Begin with a tryptophan. It sits on the helical face of a bacterial enzyme, a site-specific DNA-methyltransferase (adenine-specific) from Flavobacteriales, with a tyrosine close by. What does a surface like that ask of a small protein meant to hold it? Enzymes of this family add methyl groups to adenines in DNA.

Target: MSADEIANKLWNLCNVLRDDGVTYHQYLNELTYILFLKLSEVKDFENHIPEEYRWRGFVEEHDNNEAFERYKKFLVSISGVTSSPSIKEIYNNASTSLRKPVNFNTLVQSIEKLDWYEENDRDVMGDIYESY
Starting binder: DPDLLEEALSLFVRILARLIRLFKEFFANNPNDEDDEDEYRREDDDEAREFMDEKIERIKRQLREIRREREERRRRRR

This is the structural model for those sequences.
């Protein structure tokens, strides 16, 4: 699945989850935090994410309250423990706008169900988007 | 390790850039569609769009720096 197809599906997911009283821009910002956790798994970059906050742990945690509390702890702590300037930039002053643990779980499970491994990543296309 | 980060950030930027474009197109076609009585939210939405644009630009700068360092490392590796 291409990056454009993934983005379209994530956009539709935002529309479905509007019942939490969260604005579109709050969902977009929330997606930046959650999406990067998934991408760290997809690209084998998880060694820079503390083991307790890695993507699989969220996918496999069926206690929604536990998963959501762990996510909130992750957002508060990651900028202080990482040496990566890019990770610090992504999670700078991060906090969640979500209110319902079930909606966090819905985001996690819906992102996991996407096809992240289809087709080449098209490194050339990455350069094109940088000019955006 | 820097190569893996570069790949993750590249995909991240592509997805976010498309999402931000979809968001901008939606509000260009449907201004105040959700709530006409919340005119105060228009200012918040503009600030949020600027925040997201600034965030992605900062991440793009990080990506360019990583690529520059990778290219310099390859030239010196011989």
């Amino acid at each position: 699945m291409s990056a454009d197809e993934i983005a379209n599906k994530l956009w539709n997911l935002c529309n479905v989850l509007r019942d939490d009283g969260v604005t579109y821009h709050q969902y977009l910002n929330e997606l930046t935090y959650i999406l990067f956790l998934k991408l760290s798994e997809v690209k084998d970059f998880e060694n820079h994410i503390p083991e307790e906050y890695r993507w699989r742990g969220f996918v496999e945690e069926h206690d929604n309250n536990e998963a959501f509390e762990r996510y909130k702890k992750f957002l508060v702590s990651i900028s202080g423990v990482t040496s990566s300037p890019s990770i610090k930039e992504i999670y700078n002053n991060a906090s969640t706008s979500l209110r319902k643990p079930v909606n966090f779980n819905t985001l996690v499970q819906s992102i996991e169900k996407l096809d992240w491994y289809e087709e080449n990543d098209r490194d050339v296309m990455g350069d094109i988007y940088e000019s955006y | 390790d820097p190569d893996l980060l570069e790949e993750a950030l590249s995909l991240f930027v592509r997805i976010l850039a498309r999402l931000i474009r979809l968001f901008k197109e939606f509000f260009a076609n449907n201004p105040n569609d959700e709530d006409d009585e919340d005119e105060y939210r228009r200012e918040d939405d503009d600030e949020a769009r600027e925040f997201m644009d600034e965030k992605i630009e900062r991440i793009k700068r990080q990506l360019r720096e990583i690529r520059r360092e990778r290219e310099e490392r390859r030239r010196r590796r011989r």

The tryptophan is Trp11 of the target, its neighbour Tyr24. In the starting model, binder helix 1 covers them with Leu19, Leu22, Phe23 and Phe26, then runs on past Ala3, Leu39 and Lys43. Helix 2 reaches Asn29, Glu89 and Ile90. Structures and outcomes here are all computed, and none has been confirmed by experiment.

## Trial 1: Phe27→His / Ala48→Val

Q: What does Phe27→His / Ala48→Val do to the binder's affinity for the target?

A: Nothing meaningful; predicted affinity holds steady, and the current lead stays. On helix 1, Phe27 rests against the target's Tyr24, and His27 loses that contact. On helix 2, Val48 keeps Ala48's place against His25. Perhaps the contact at Tyr24 is worth little, but the pair can't settle it.

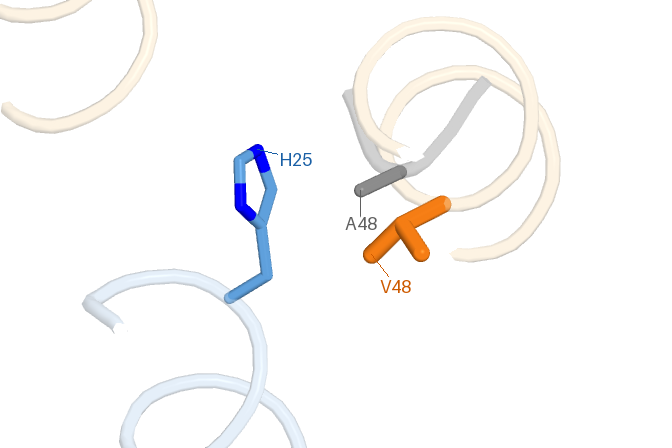
Ala48→Val beside the target's His25, with the old side chain gray, the new one orange and target residues blue. Throughout, dashed lines are the polar contacts of just the one model drawn; only those that persist from model to model count as bonds in the text.

## Trial 2: Leu4→Glu / Arg14→Lys

Q: Is Leu4→Glu / Arg14→Lys deleterious to binding of the target?

A: Yes, deleterious by prediction; the current lead stays. Both positions are on helix 1. Leu4 lies against the target's Asp44, and Arg14 only grazes Ala3, Arg122 and Asp123. The model places neither new side chain reliably. Glu4 would bring a negative charge towards Asp44, a plausible cost, though the trial can't separate it from the change at 14.

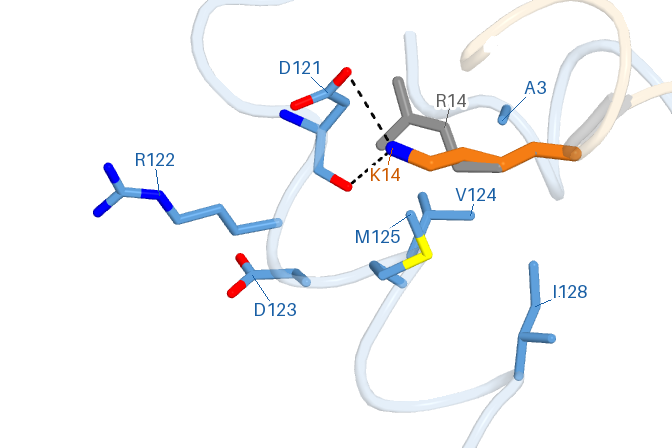
Arg14→Lys, drawn with target residues including Ala3, Arg122 and Asp123.

## Trial 3: Phe26→Tyr / Lys60→Gln

Q: I'm planning to introduce Phe26→Tyr / Lys60→Gln. What happens to binding?

A: Predicted binding stays put, and so does the current lead. Tyr26 on helix 1 keeps Phe26's contacts with the target's Trp11 and Tyr24. Position 60, on helix 2, has no steady contact before or after. Tyrosine is still an aromatic ring, which probably explains why so little changes.

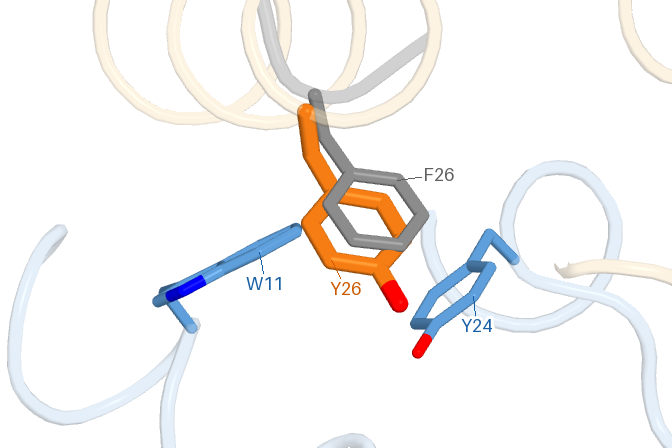
Phe26→Tyr beside Trp11 and Tyr24 of the target.

## Trial 4: Leu11→His

Q: If Leu11→His were the only difference from the current lead, would binding remain the same?

A: No, it would decrease, the model predicts, so the current lead stays. Leu11, on helix 1, nestles against the target's Ala3, Leu39 and the chain of Lys43. His11 gets no dependable placement. The likely problem is polarity: histidine is a poorer match than leucine for a largely greasy patch.

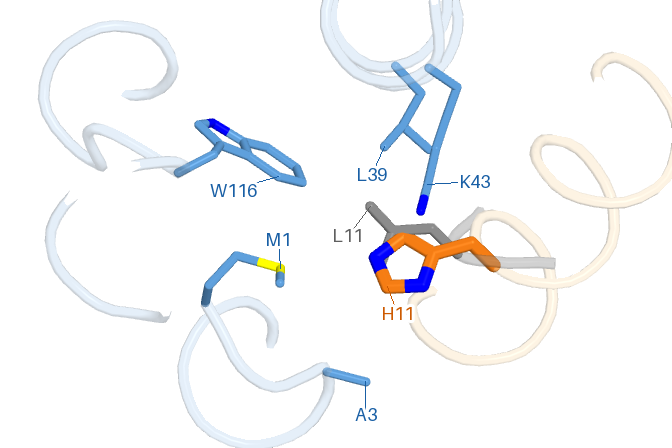
Leu11→His among target residues including Ala3, Leu39 and Lys43.

## Trial 5: Lys55→Thr / Leu63→Val

Q: Could you be kind and say whether after Lys55→Thr / Leu63→Val the binder attaches to the target better than before?

A: No, it attaches far less well by prediction, and the current lead stays. On helix 2, Lys55 hydrogen-bonds to the target's Asn29 and to the backbone of Ile90, while Leu63 has no steady contact. Neither replacement is placed with confidence. Threonine is shorter and uncharged, so it may be unable to do lysine's work, but the two changes came together.

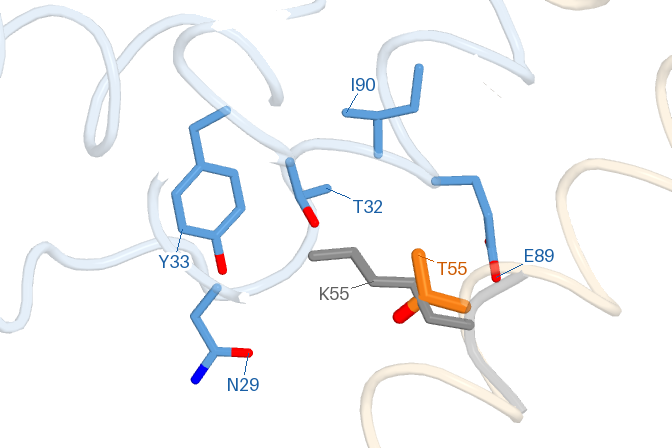
Lys55→Thr, drawn with target residues including Asn29 and Ile90.

## Trial 6: Phe12→Leu / Ile59→Leu

Q: What does Phe12→Leu / Ile59→Leu do to the binder's affinity for the target?

A: Raises it, the model predicts, and this design becomes the current lead. Leu12 on helix 1 keeps the target's Thr32, Leu35 and Leu39 but gives up Phe36 and Ile90. Leu59 on helix 2 touches Ile90 more lightly than Ile59 did. Nearby, Leu5 gains Phe36 and Ala8 gains Phe45. A smaller side chain at 12 may let its neighbours settle closer, though credit belongs to the pair.

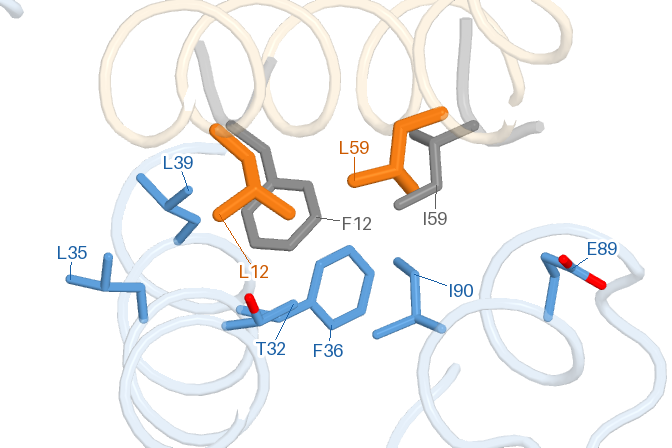
Phe12→Leu and Ile59→Leu near target residues including Leu35, Phe36, Leu39 and Ile90.

## Trial 7: Ile66→Arg

Q: Is Ile66→Arg deleterious to binding of the target?

A: No, it is neutral by prediction; the current lead stays. Ile66, on helix 2, makes only slight contact with the target's Ser86. Arg66 hydrogen-bonds to it, while Lys60 nearby loses Tyr132. One gain and one loss may roughly cancel.

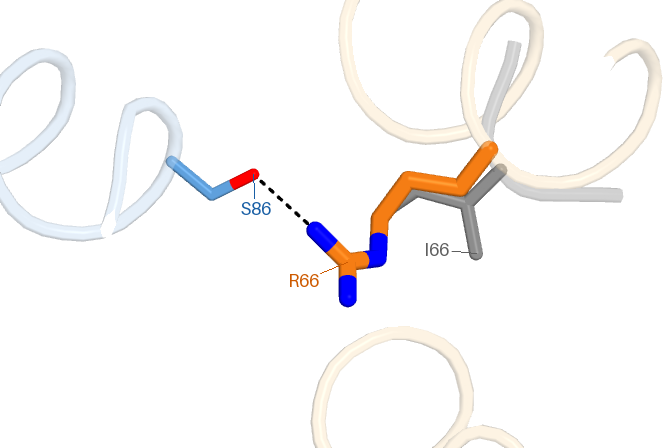
Ile66→Arg beside Ser86 of the target.

## Trial 8: Glu6→Ala / Glu34→Val

Q: I'm planning to introduce Glu6→Ala / Glu34→Val. What happens to binding?

A: Predicted binding decreases, and the current lead stays. Glu6 is on helix 1 and Glu34 in the loop between helices; neither steadily touches the target, before or after. Elsewhere, Gln62 even gains a hydrogen bond to Ser86, while Lys60 loses Tyr132. The contacts don't explain this result.

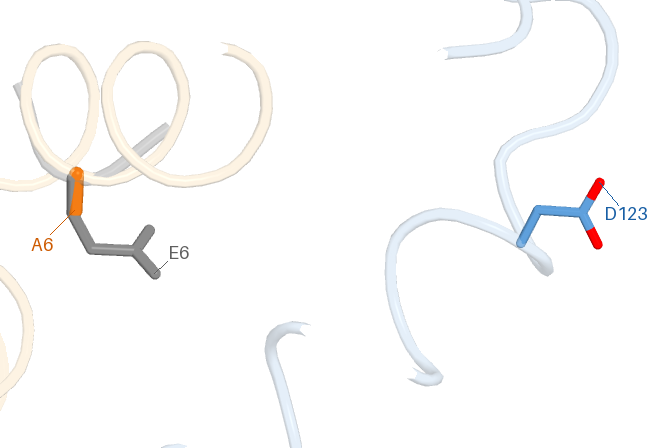
Glu6→Ala, with Asp123 of the target drawn.

## Trial 9: Glu7→Trp / Arg70→Tyr

Q: If Glu7→Trp / Arg70→Tyr were the only difference from the current lead, would binding remain the same?

A: No, it would decrease sharply, the model predicts. The current lead stays. Glu7, on helix 1, forms a salt bridge with the target's Lys43. Trp7 still lies against Lys43 and adds Arg122 and Met125, but the charge pairing is gone. That loss is a reasonable suspect; position 70, on helix 2, touches nothing steadily either way, yet its share remains untested.

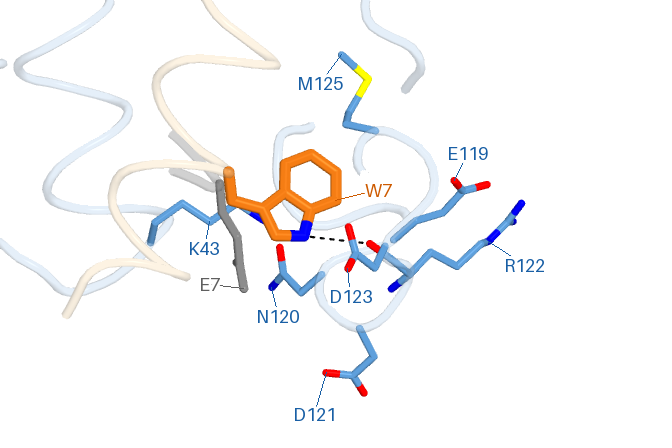
Glu7→Trp near target residues including Lys43, Arg122 and Met125.

## Trial 10: Arg14→Ile

Q: Could you be kind and say whether after Arg14→Ile the binder attaches to the target better than before?

A: No, it attaches less well by prediction, and the current lead stays. Arg14 on helix 1 sits against the target's Ala3; Ile14 turns to Met125 instead. Leu11 and Ile15 lose Ala3 too, though Arg18 gains it, along with a salt bridge to Asp4. The new contacts apparently don't repay the loosened hold around Ala3.

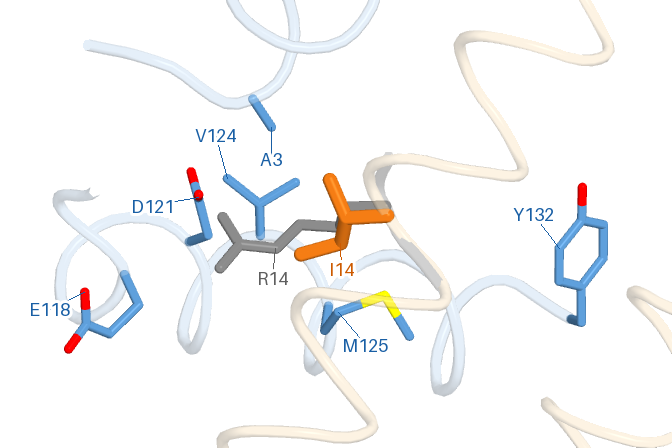
Arg14→Ile, drawn with target residues including Ala3 and Met125.

## Trial 11: Ala8→Leu / Phe23→Leu

Q: What does Ala8→Leu / Phe23→Leu do to the binder's affinity for the target?

A: Raises it, by prediction, and this design becomes the current lead. Both sit on helix 1. Ala8 touches the target's Lys43 and Phe45; Leu8 keeps both and adds Phe36, Leu39 and Ser40. Leu23 holds Trp11 and Tyr24, exchanging Leu28 for His25. The larger greasy side chain at 8 probably helps, but the trial doesn't isolate it.

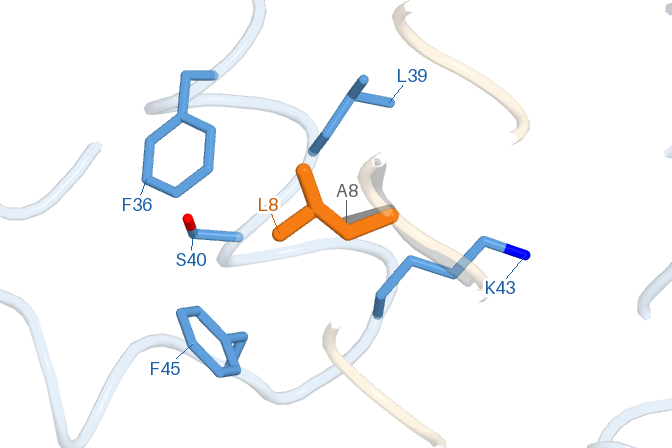
Ala8→Leu among Phe36, Leu39, Ser40, Lys43 and Phe45 of the target.

## Trial 12: Leu11→Arg

Q: Is Leu11→Arg deleterious to binding of the target?

A: Yes, deleterious by prediction; the current lead stays. Arg11 keeps the target's Leu39, loses Ala3, and gains a salt bridge with Glu119 and a hydrogen bond to the backbone of Trp116. But the binder shifts, and Glu7 loses its salt bridge with Lys43. Arg11 also brings its positive charge near Lys43, a likely source of repulsion.

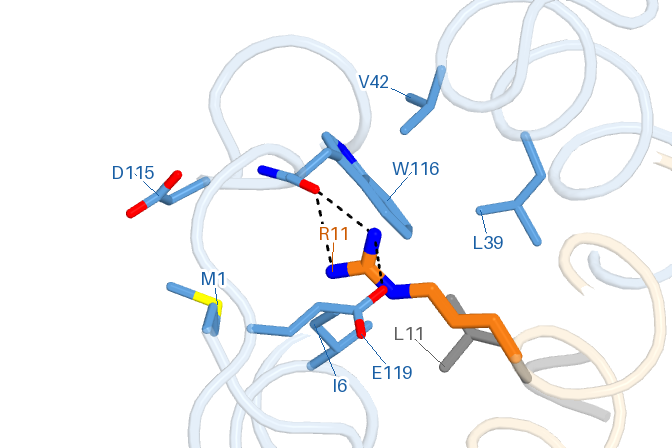
Leu11→Arg near target residues including Leu39, Trp116 and Glu119.

## Trial 13: Leu5→Pro / Asp44→Glu

Q: I'm planning to introduce Leu5→Pro / Asp44→Glu. What happens to binding?

A: Predicted binding stays put, as does the current lead. Pro5 on helix 1 keeps the target's Phe45 but loses Ser86. On helix 2, Glu44, like Asp44, makes only marginal contact around Gln26. Glutamate preserves the negative charge, which may be why little changes there.

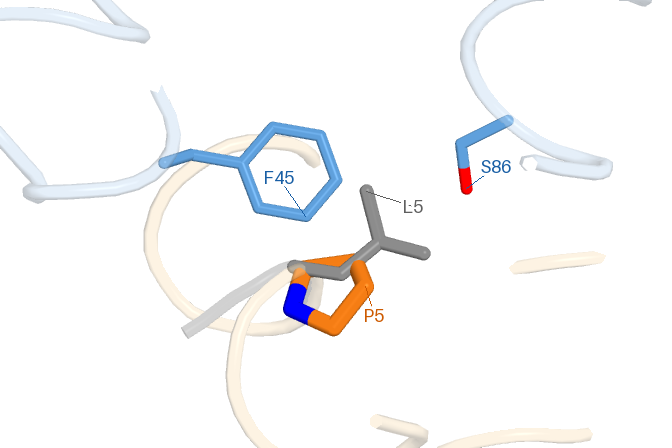
Leu5→Pro beside Phe45 and Ser86 of the target.

## Trial 14: Leu9→Glu

Q: If Leu9→Glu were the only difference from the current lead, would binding remain the same?

A: No, it would decrease greatly, the model predicts, so the current lead stays. Leu9, on helix 1, has just light contact with the target's Phe36, Ser86 and Ile90. Glu9 has no reliable position. A negative charge is probably unwelcome beside Phe36 and Ile90, however light the original touch.

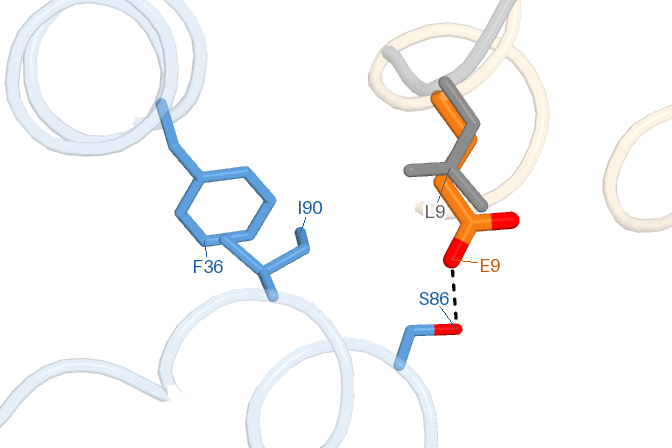
Leu9→Glu near Phe36, Ser86 and Ile90 of the target.

## Trial 15: Arg41→Trp

Q: Could you be kind and say whether after Arg41→Trp the binder attaches to the target better than before?

A: No, it attaches less well by prediction; the current lead stays. Arg41, at the start of helix 2, brushes the target's Gly21, Val22 and Thr23. Trp41 settles against Tyr24, but Asp45 loses its hydrogen bond to the backbone of His25, and Leu22 loses Asn8. The aromatic gain seems too small to cover those losses.

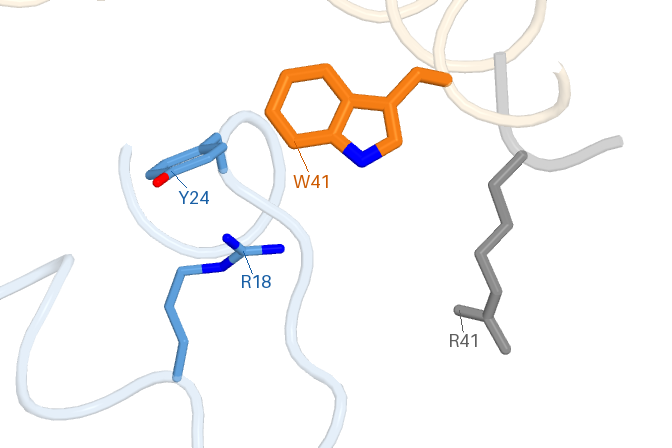
Arg41→Trp near Arg18 and Tyr24 of the target, with the old binder laid onto the new pose.

## Trial 16: Leu8→Ile / Arg70→Trp

Q: What does Leu8→Ile / Arg70→Trp do to the binder's affinity for the target?

A: Lowers it, by prediction, and the current lead stays. Ile8 keeps the target's Phe36, Leu39, Lys43 and Phe45 but loses Ser40. Trp70, on helix 2, newly meets Tyr129. Meanwhile Leu11 loses Ala3 and Leu12 loses Leu39. Ile8's different shape may disturb its neighbours, but Trp70 could equally be involved.

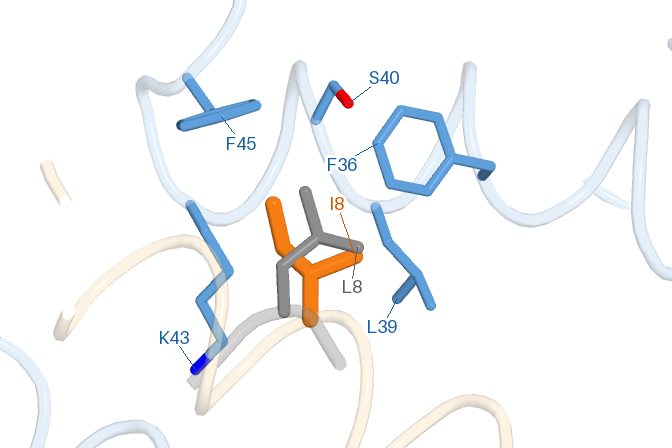
Leu8→Ile among target residues including Phe36, Leu39, Ser40 and Lys43.

## Trial 17: Asp44→Ala

Q: Is Asp44→Ala deleterious to binding of the target?

A: No; it is advantageous by prediction, and this design becomes the current lead. Asp44 on helix 2 makes marginal contact with the target's Gln26; Ala44 does the same and grazes Thr23, while Leu22 loses Asn8. These contacts hardly account for the gain. Perhaps a negative charge with no positive partner is simply better absent.

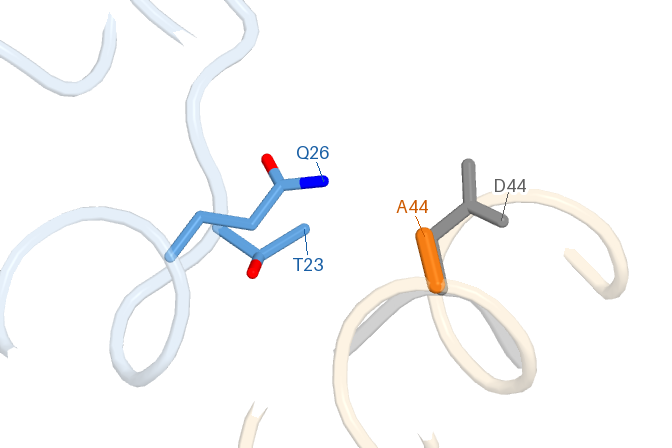
Asp44→Ala near Thr23 and Gln26 of the target.

## The final design

The last lead is the best overall, and it is predicted to bind far better than the start. It carries Ala8→Leu, Phe12→Leu, Phe23→Leu, Asp44→Ala and Ile59→Leu.

Final binder: DPDLLEELLSLLVRILARLIRLLKEFFANNPNDEDDEDEYRREADDEAREFMDEKIERLKRQLREIRREREERRRRRR

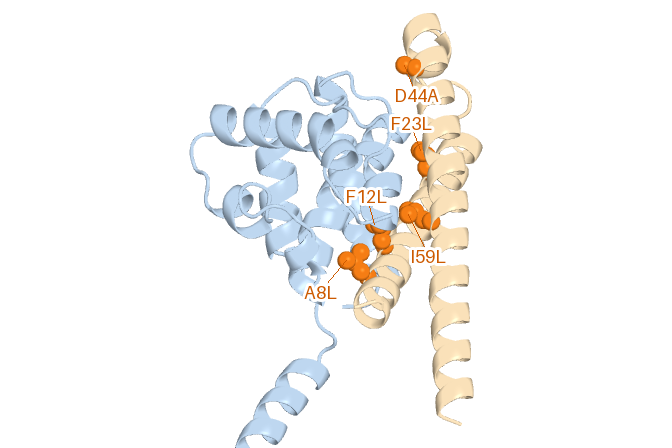
The whole final complex, target pale blue and binder pale orange, with side chains that differ from the start as orange spheres.

Q: So what does this target want from a binder?

A: The predictions favor a greasy stripe along helix 1. Position 11 wants leucine: histidine and arginine each do worse alone. Position 9 also wants leucine, and glutamate there costs a great deal. Leucines at 8, 12 and 23 appear in the improved designs, though each arrived with a partner. Around Trp11 and Tyr24, the final model uses Leu19, Leu22, Leu23 and Phe26.

Charge belongs at particular places. Arg14 is favored over isoleucine, and Arg41 over tryptophan. Glu7 pairs with the target's Lys43, and Lys55 hydrogen-bonds to the backbone of Glu89 and Ile90; replacing either, always alongside a second change, goes with a large loss. At 44, alanine beats aspartate.

What should be avoided? Charge or polarity in the leucine stripe, and bulky aromatics traded for well-placed charged residues. Position 66 looks tolerant, taking isoleucine or arginine alike. And contacts aren't everything: the loss with Glu6 and Glu34 replaced remains unexplained.